User: A phenylalanine on a helix of a DUF4440 domain-containing protein from Actinomycetes lies against two loops of a designed nanobody.
The target is: MTTDRTDAPDAVAAEFFDRYRQALLDRDEAAVADLYAVPALILFPGQSLPVTSRTQTEQFFGSSWSQYEGVTGMTSDVRVVAATAHSVWADVTWHHDGPGEGTERFVYQLVRTDDGWRIAVLTPMDV
The starting binder is: QVQLVESGGGLVQPGGSLRLSCAASGRIGLFIIINWVRQPPGKGLEWVSGILWYADYKTYADSVEGRFTIIRDNDKKMVYLQMTSLKTEDTAVYYCARTNFSAGKLGYEGQGTQVTVSS

Predicted complex (target, then binder):
């Protein structure tokens, strides 16, 4: 009997953030919204912003595509910090290629649902 | 990185109104909060209000809630602070800053805009 490695935390995170990367490059806010939980929580220093509907996520990303103007590629460096069978915490650095190139770093909590893994918490780390 | 320039300060009587402007240029970033902070005469900086650039997530210091409104206009790359019911203790130099204010860390680059509230 071969042990199935599809649930290994590193593989979960790598596959998840590749899907997220593709959705961002495609400017596909519906695909991005599929990757967020409802509810979800965005944690800034001094502020906590709840995500209470799928429409909220869709509208946020749909209004934000101008920041990706000129971005022709993205990569991510993904480091799993902690995991259980139902939760993966990942420290992720995004690298943007093209005009306006730069980096952004976040810590994410992914949670397992019946329909796949979803972002339940994120916090910017560049502050 | 985003550059922020403040304007719109002036002299106003107590109970009056004033709108400050923050013009943004350069790359904004996805999860960036634009903040107003102020420095009253002889005091340190205090955080006033913040807004997420790509959503209407707004926060206010207790001392200004109900009197000040933060507003974004992404098409014009502007953030405003609409101040009403001004008090003498609102007298300060006001700055806009691209990151959330935290102890000992402040990301403003402009010279600020002076608001003076006096009779």
């Amino acid at each position: 009997m071969t042990t199935d490695r599809t649930d290994a935390p590193d593989a979960v995170a790598a596959e998840f953030f590749d899907r997220y990367r593709q959705a961002l490059l495609d400017r596909d806010e519906a695909a991005v919204a599929d990757l967020y939980a409802v509810p979800a929580l965005i944690l800034f220093p001094g502020q906590s912003l709840p995500v209470t509907s799928r429409t909220q996520t869709e509208q946020f990303f749909g209004s934000s595509w101008s920041q990706y103007e000129g971005v022709t590629g993205m990569t991510s460096d993904v480091r799993v910090v902690a995991a259980t069978a139902h939760s993966v915490w990942a420290d992720v650095t995004w690298h943007h290629d093209g005009p306006g190139e730069g980096t952004e770093r976040f810590v994410y909590q992914l949670v397992r649902t019946d329909d796949g893994w979803r972002i339940a918490v994120l916090t910017p780390m560049d502050v | 990185q985003v550059q922020l320039v403040e304007s719109g300060g002036g002299l106003v009587q107590p109970g009056g109104s004033l709108r400050l402007s923050c013009a943004a240029s350069g790359r904004i970033g996805l999860f960036i909060i634009i903040n107003w902070v102020r420095q009253p005469p002889g005091k340190g900086l205090e955080w006033v209000s913040g807004i997420l650039w790509y959503a209407d997530y707004k926060t206010y210091a207790d001392s200004v809630e109900g009197r000040f409104t933060i507003i974004r206009d992404n098409d014009k790359k502007m953030v405003y602070l609409q101040m009403t019911s001004l008090k003498t203790e609102d007298t300060a130099v006001y700055y806009c800053a691209r990151t959330n204010f935290s102890a000992g860390k402040l990301g403003y680059e402009g010279q600020g805009t002076q608001v003076t509230v006096s009779s």
How do they meet?

Reply: That residue, F60, forms a hydrophobic patch with the target's I42, F44, F61, F106 and L122, covered by the binder's L30, F31 and I33 in CDR1 and L52 in CDR2. Numbering runs sequentially along each chain and follows no antibody scheme. All structures and outcomes here are computed, and none has been confirmed by experiment.

User: What happens with A to V at position 55 and N to E at position 100 of the binder?

Reply: This mutant is a large predicted loss. Originally, A55 in CDR2 rests on target F60, and N100 in CDR3 grazes target P45. The mutant cannot be placed reliably, so contacts do not reveal which substitution is responsible.

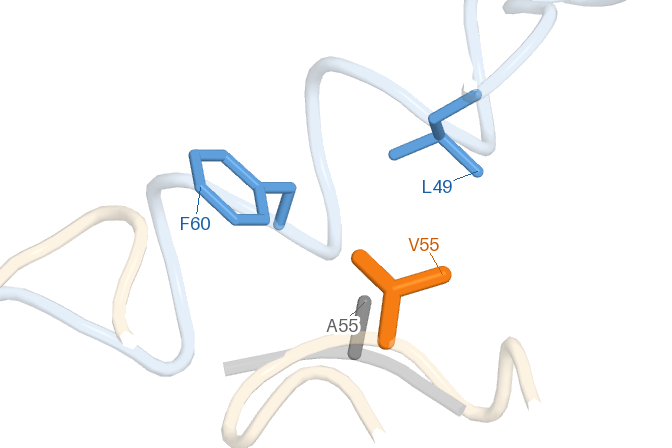
A to V at position 55 is shown by target L49 and F60, with the old side chain gray, the new one orange and target residues blue. Each close-up shows one of several predicted models, with close polar atoms joined by dashes; the description keeps to bonds found in a majority of the models.

User: And I to Y at position 33?

Reply: The prediction is essentially unchanged. Tyrosine keeps isoleucine's contact with target F44 and also reaches Q47, which suggests room for a ring but little reward. The starting design remains the reference, the design on which each mutant is built and against which it is judged.

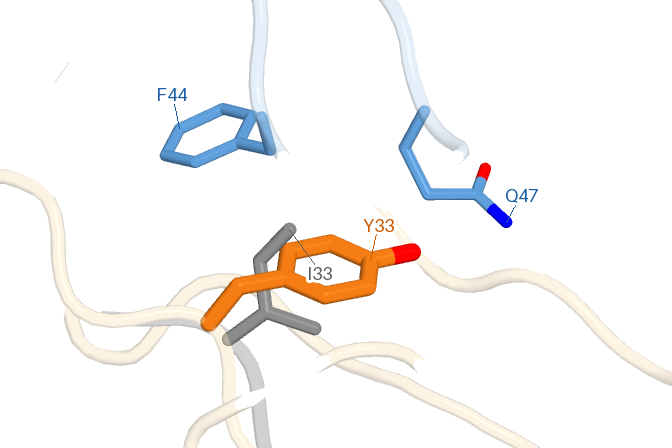
I to Y at position 33 appears beside target F44 and Q47.

User: What about F to Y at position 31 with I to K at position 33?

Reply: A large loss is predicted. Binder F31 nestles among target I42, F44, F60, F106 and L122, while I33 leans on target F44. Burying a hydroxyl or a charge there is plausibly costly, but the mutant has no dependable pose in which to check this.

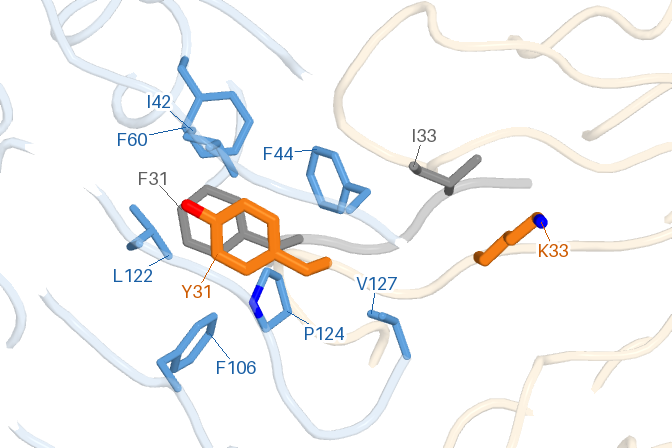
F to Y at position 31 and I to K at position 33 are drawn with target residues including F44, F60 and F106.

User: How does G to P at position 29 fare?

Reply: It gives a predicted gain and becomes the reference. Glycine's backbone hydrogen bond to target Q67 gives way to a light touch on E104, and backbone bonds from binder L30 and Y54 to target Q67 and S63 also go. The contacts do not explain the gain, though proline may stiffen CDR1 in a useful shape.

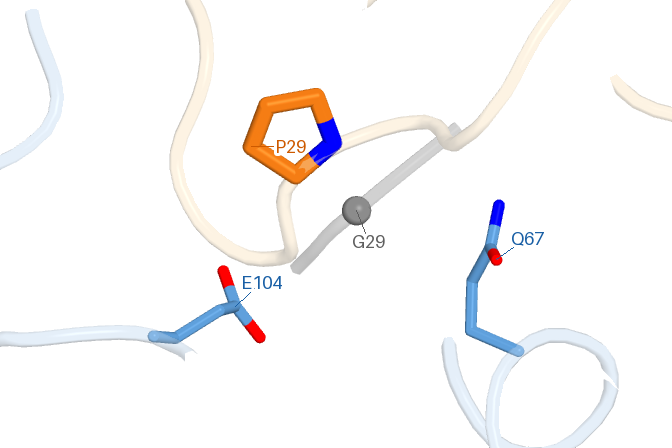
G to P at position 29 is shown near target Q67 and E104.

User: In CDR3, what comes of F to N at position 101 with A to T at position 103?

Reply: The pair brings a predicted gain, and both substitutions join the reference. Binder F101 has no lasting contact, whereas N101 lies against target P124 and M125 and bonds through its backbone to D126. Binder R98 trades a hydrogen bond to the D126 backbone for a salt bridge, while F31 and Y57 reach target P124 and S48. Neither residue at position 103 steadily touches the target, but the two effects cannot be separated.

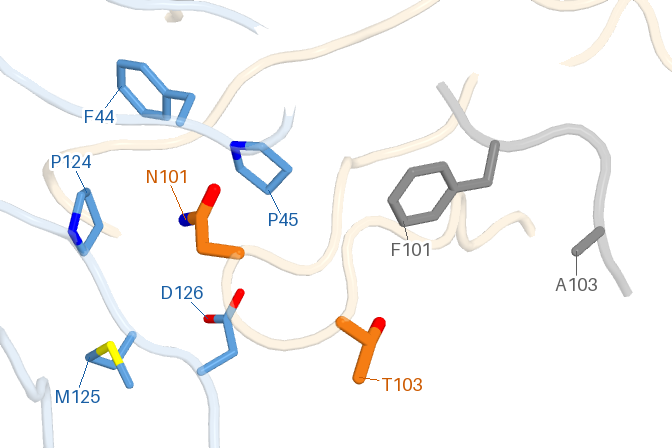
F to N at position 101 and A to T at position 103 appear near target P124, M125 and D126, with the old binder overlaid on the new pose.

User: What about Y to F at position 54 with N to D at position 100?

Reply: That is a large predicted loss. The ring at 54 leaves target S63 and meets F61, while binder L30, F31 and L52 all lose target F60. Where neutral N100 rests on target D126, aspartate sets like charges side by side. Either disturbance could contribute.

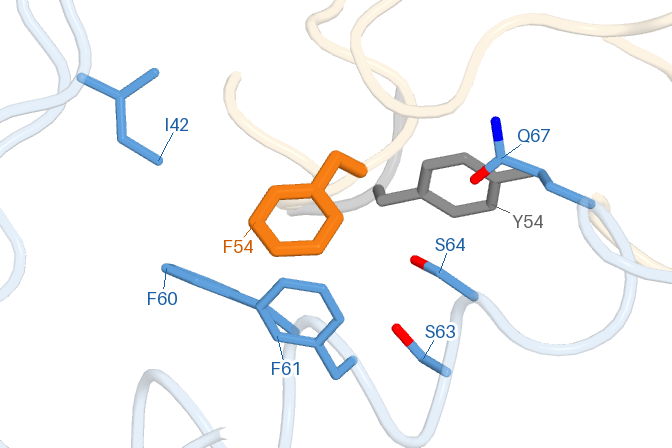
Y to F at position 54 is drawn with target residues including F60, F61, S63 and S64.

User: And T to S at position 99?

Reply: The result is a predicted loss. T99 in CDR3 sits against target P45, and serine, lacking the methyl group, does not hold that contact. New hydrogen bonds form elsewhere, but the binder loses its salt bridge to target D126 and its packing against P124, so threonine may help position the loop.

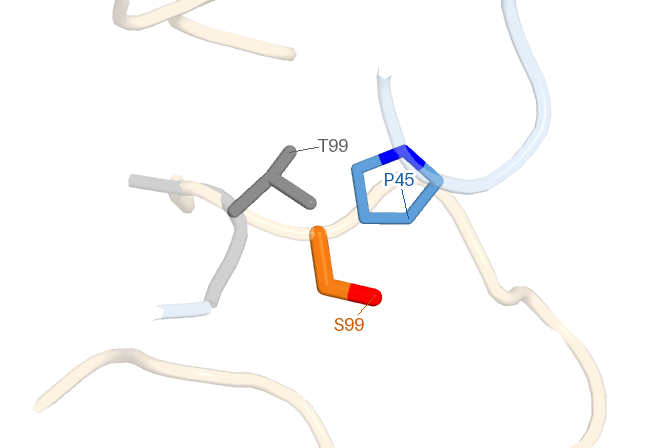
T to S at position 99 appears beside target P45.

User: What does N to D at position 100 do alone?

Reply: It produces a predicted loss, milder than when paired with the substitution at 54. The side chain moves from target D126 to V127, and binder R98, N101 and S102 lose their bonds to D126. Charge repulsion probably unsettles this network.

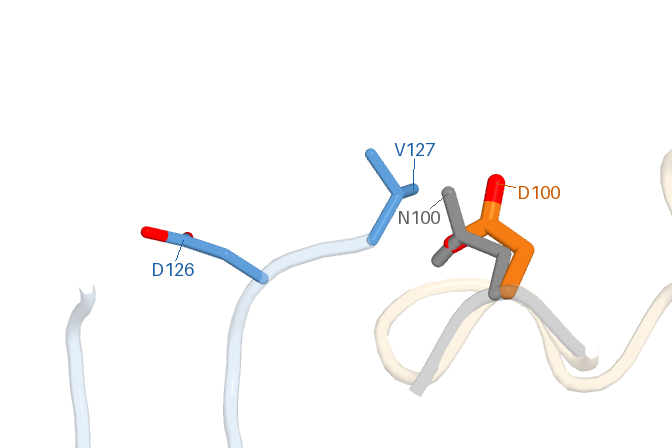
N to D at position 100 is shown with target D126 and V127.

User: How about Y to F at position 57 with S to D at position 102?

Reply: Together they give a predicted loss. F57 in CDR2 still touches target L49 but lacks the hydroxyl to bond with the S48 backbone. Binder D102 gives up serine's bond to the backbone of target D126 and merely brushes that residue, possibly because both are acidic.

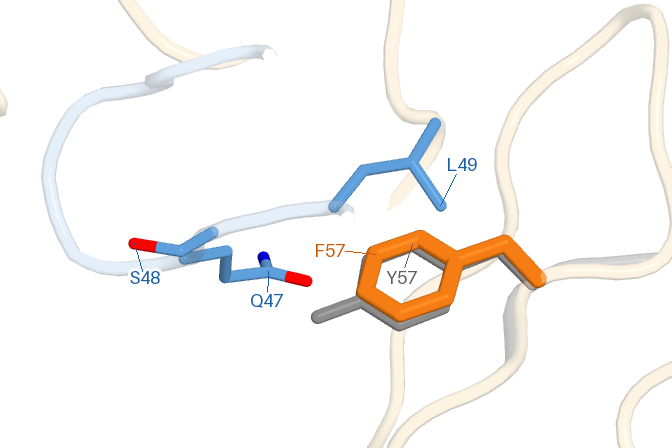
Y to F at position 57 is drawn beside target Q47, S48 and L49.

User: What if N to P at position 101 accompanies S to D at position 102?

Reply: The predicted loss is large. Both binder residues lose their hydrogen bonds to target D126 and shift toward V127, with position 101 leaving target P124 and M125. The binder's R98 salt bridge also breaks. Proline has no backbone NH to donate, which may compound the added negative charge.

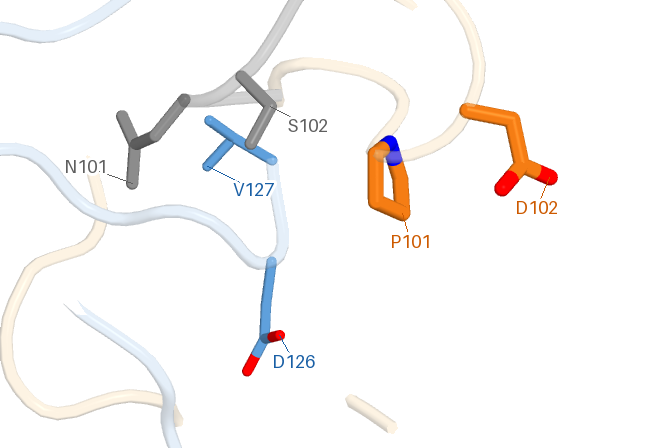
N to P at position 101 and S to D at position 102 appear with target D126 and V127, the old binder overlaid on the new pose.

User: In CDR1, what about L to F at position 30 with F to L at position 31?

Reply: The swap is a predicted loss. Binder L31 keeps phenylalanine's partners, and F30 adds target S64 and F106, so the local contacts do not account for it. Leucine may fill the patch less snugly, and CDR3 also loses its salt bridge to target D126.

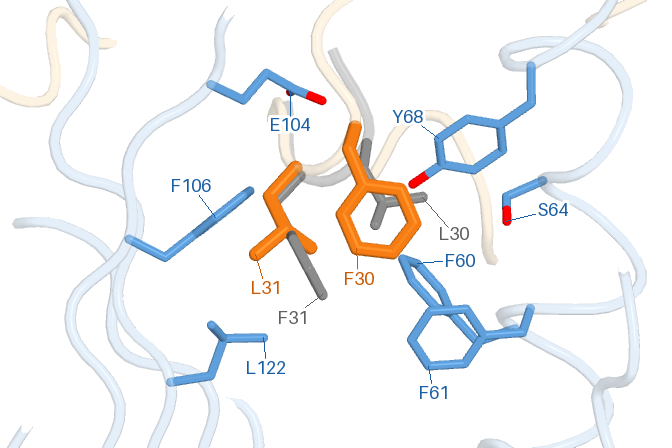
L to F at position 30 and F to L at position 31 are shown among target residues including F60, F61, F106 and L122.

User: And R to S at position 27 with A to N at position 55?

Reply: A large predicted loss follows. R27 in CDR1 forms a salt bridge with target E104 and a hydrogen bond to the target's T103 backbone, whereas serine only skims target G100 and E101. Position 55 exchanges a faint contact with target F60 for one with L49. Losing the charge pair is a plausible cause, although no mutant isolates it.

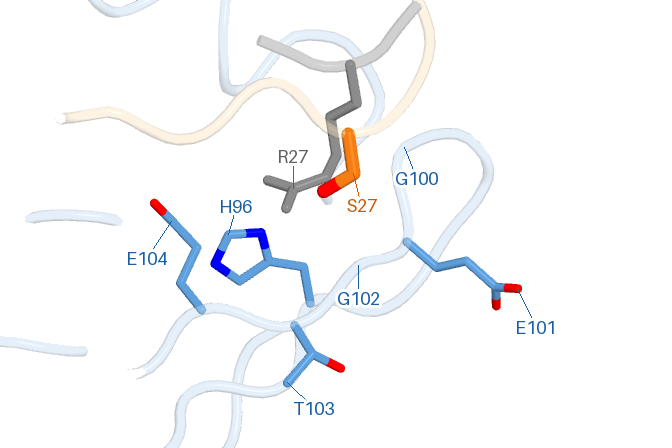
R to S at position 27 is drawn with target H96 and the stretch from G100 to E104.

User: What happens with Y to G at position 54 and Y to F at position 57?

Reply: This mutant is a predicted gain and becomes the reference. Glycine gives up the ring's packing against target F60, S63 and S64 but keeps the backbone bond to S63. Binder F57 loses the bond to target S48 and spreads over F44 and Q47 as well as L49. Binder I28 and P29 gain backbone bonds to target Q67, and R27 bonds to target H96, so the loops may be settling closer.

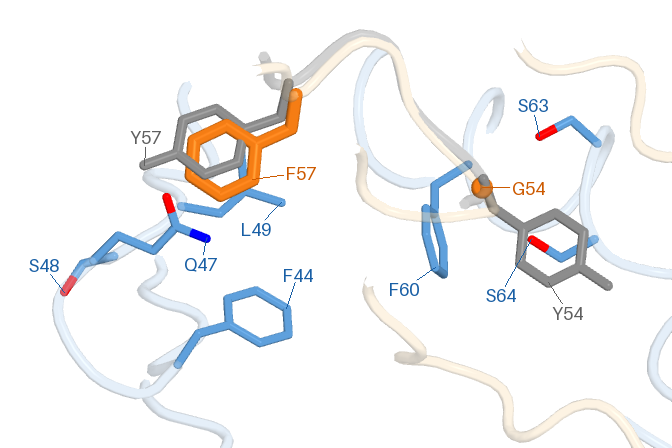
Y to G at position 54 and Y to F at position 57 appear with target residues including F44, Q47, L49, F60 and S63.

User: How does R to S at position 98 fare?

Reply: It causes a large predicted loss. Arginine at the base of CDR3 pairs with target D126, while short, neutral serine makes no lasting contact. Binder N101 also loses its backbone bond to D126, suggesting that the salt bridge anchors the loop.

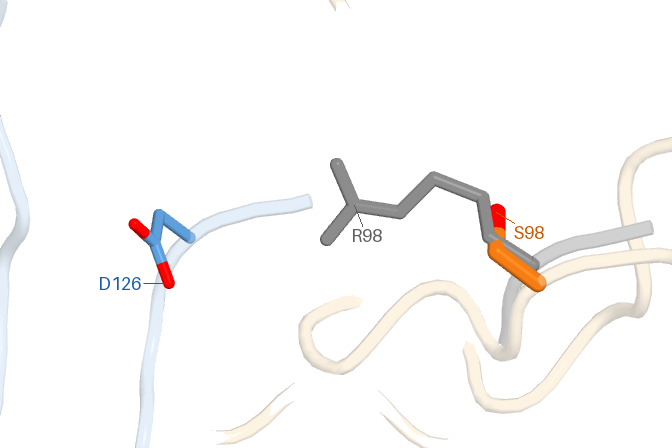
R to S at position 98 is shown with target D126.

User: What about P to S at position 29 with G to Y at position 54?

Reply: The prediction is a large loss. Serine loses proline's backbone bond to target Q67, and binder I28 and L30 lose theirs to target Q67 and E104. Tyrosine adds packing against target F60 and S64, which apparently cannot make up for a disturbed CDR1.

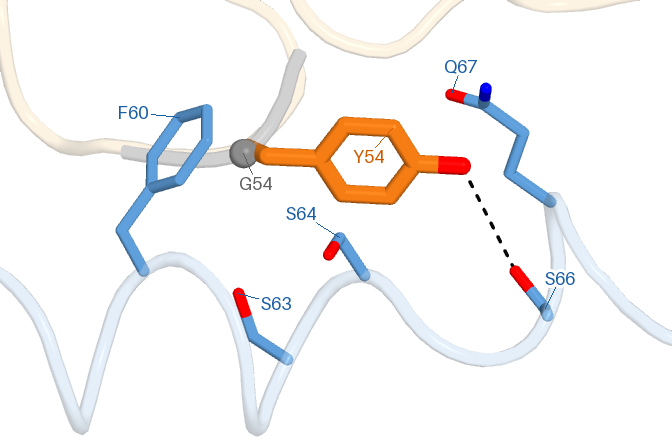
G to Y at position 54 is drawn beside target F60, S63, S64, S66 and Q67.

User: And L to P at position 52?

Reply: That substitution is a large predicted loss. Leucine spans target F44 and F60, but proline reaches only F44, and binder F57 slips off F44. Proline probably covers too little of the patch and may distort the start of CDR2.

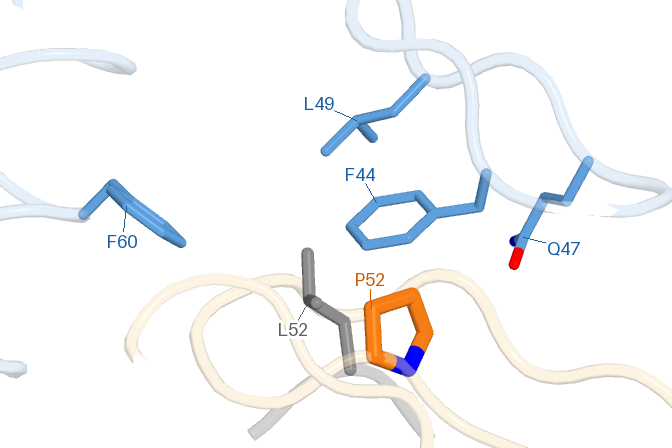
L to P at position 52 appears among target F44, Q47, L49 and F60.

User: What comes of G to Y at position 54 with A to D at position 55?

Reply: It is a predicted loss, so the reference stands. Tyrosine lies against target F60, S63, S64 and Q67 but lacks glycine's backbone bond to S63, and binder P29 and W53 lose their hold on target Q67. Aspartate only grazes target L49, Q56 and F60. Crowding by the ring or a charge beside hydrophobic residues could be responsible.

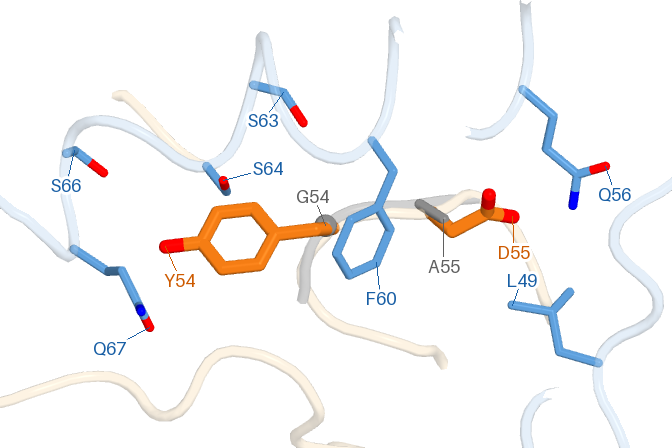
G to Y at position 54 and A to D at position 55 are shown with target residues including L49, F60, S63 and Q67.

User: Which design is best overall?

Reply: The current reference, carrying P29, G54, F57, N101 and T103, is a large predicted gain over the start and has a confidently modelled interface.
Its sequence is: QVQLVESGGGLVQPGGSLRLSCAASGRIPLFIIINWVRQPPGKGLEWVSGILWGADFKTYADSVEGRFTIIRDNDKKMVYLQMTSLKTEDTAVYYCARTNNSTGKLGYEGQGTQVTVSS

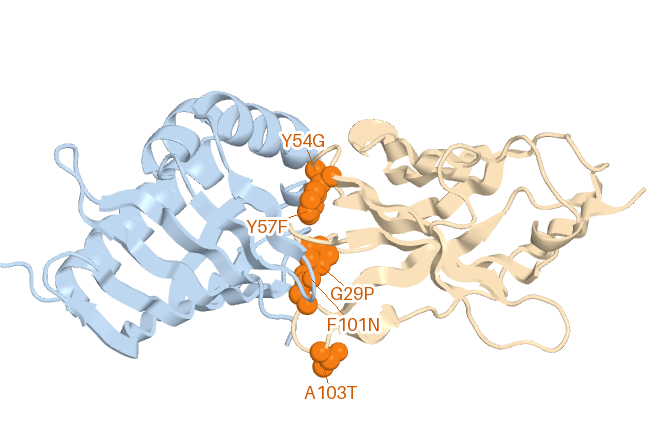
The whole final complex shows the target in pale blue and the binder in pale orange, with side chains that differ from the start as orange spheres.

User: What does this target want from a binder?

Reply: The predictions favor a hydrophobic center, with binder L30, F31, I33 and L52 covering the patch around target F44 and F60. Position 33 also tolerates tyrosine. On the flanks they favor arginines at binder positions 27 and 98, paired with target E104 and D126, and neutral polar residues at 99 to 102 along target P45, P124 and D126.

They also favor proline at binder position 29 and glycine at 54 together with phenylalanine at 57, an arrangement in which the binder's backbone bonds to target Q67 and S63. They disfavor acidic residues near target D126, serine at 98 or 99, and proline at 52. On the less certain evidence of paired substitutions, they also disfavor added polarity at 31 and 33 together, swapping the side chains at 30 and 31, removing R27, and returning tyrosine to position 54.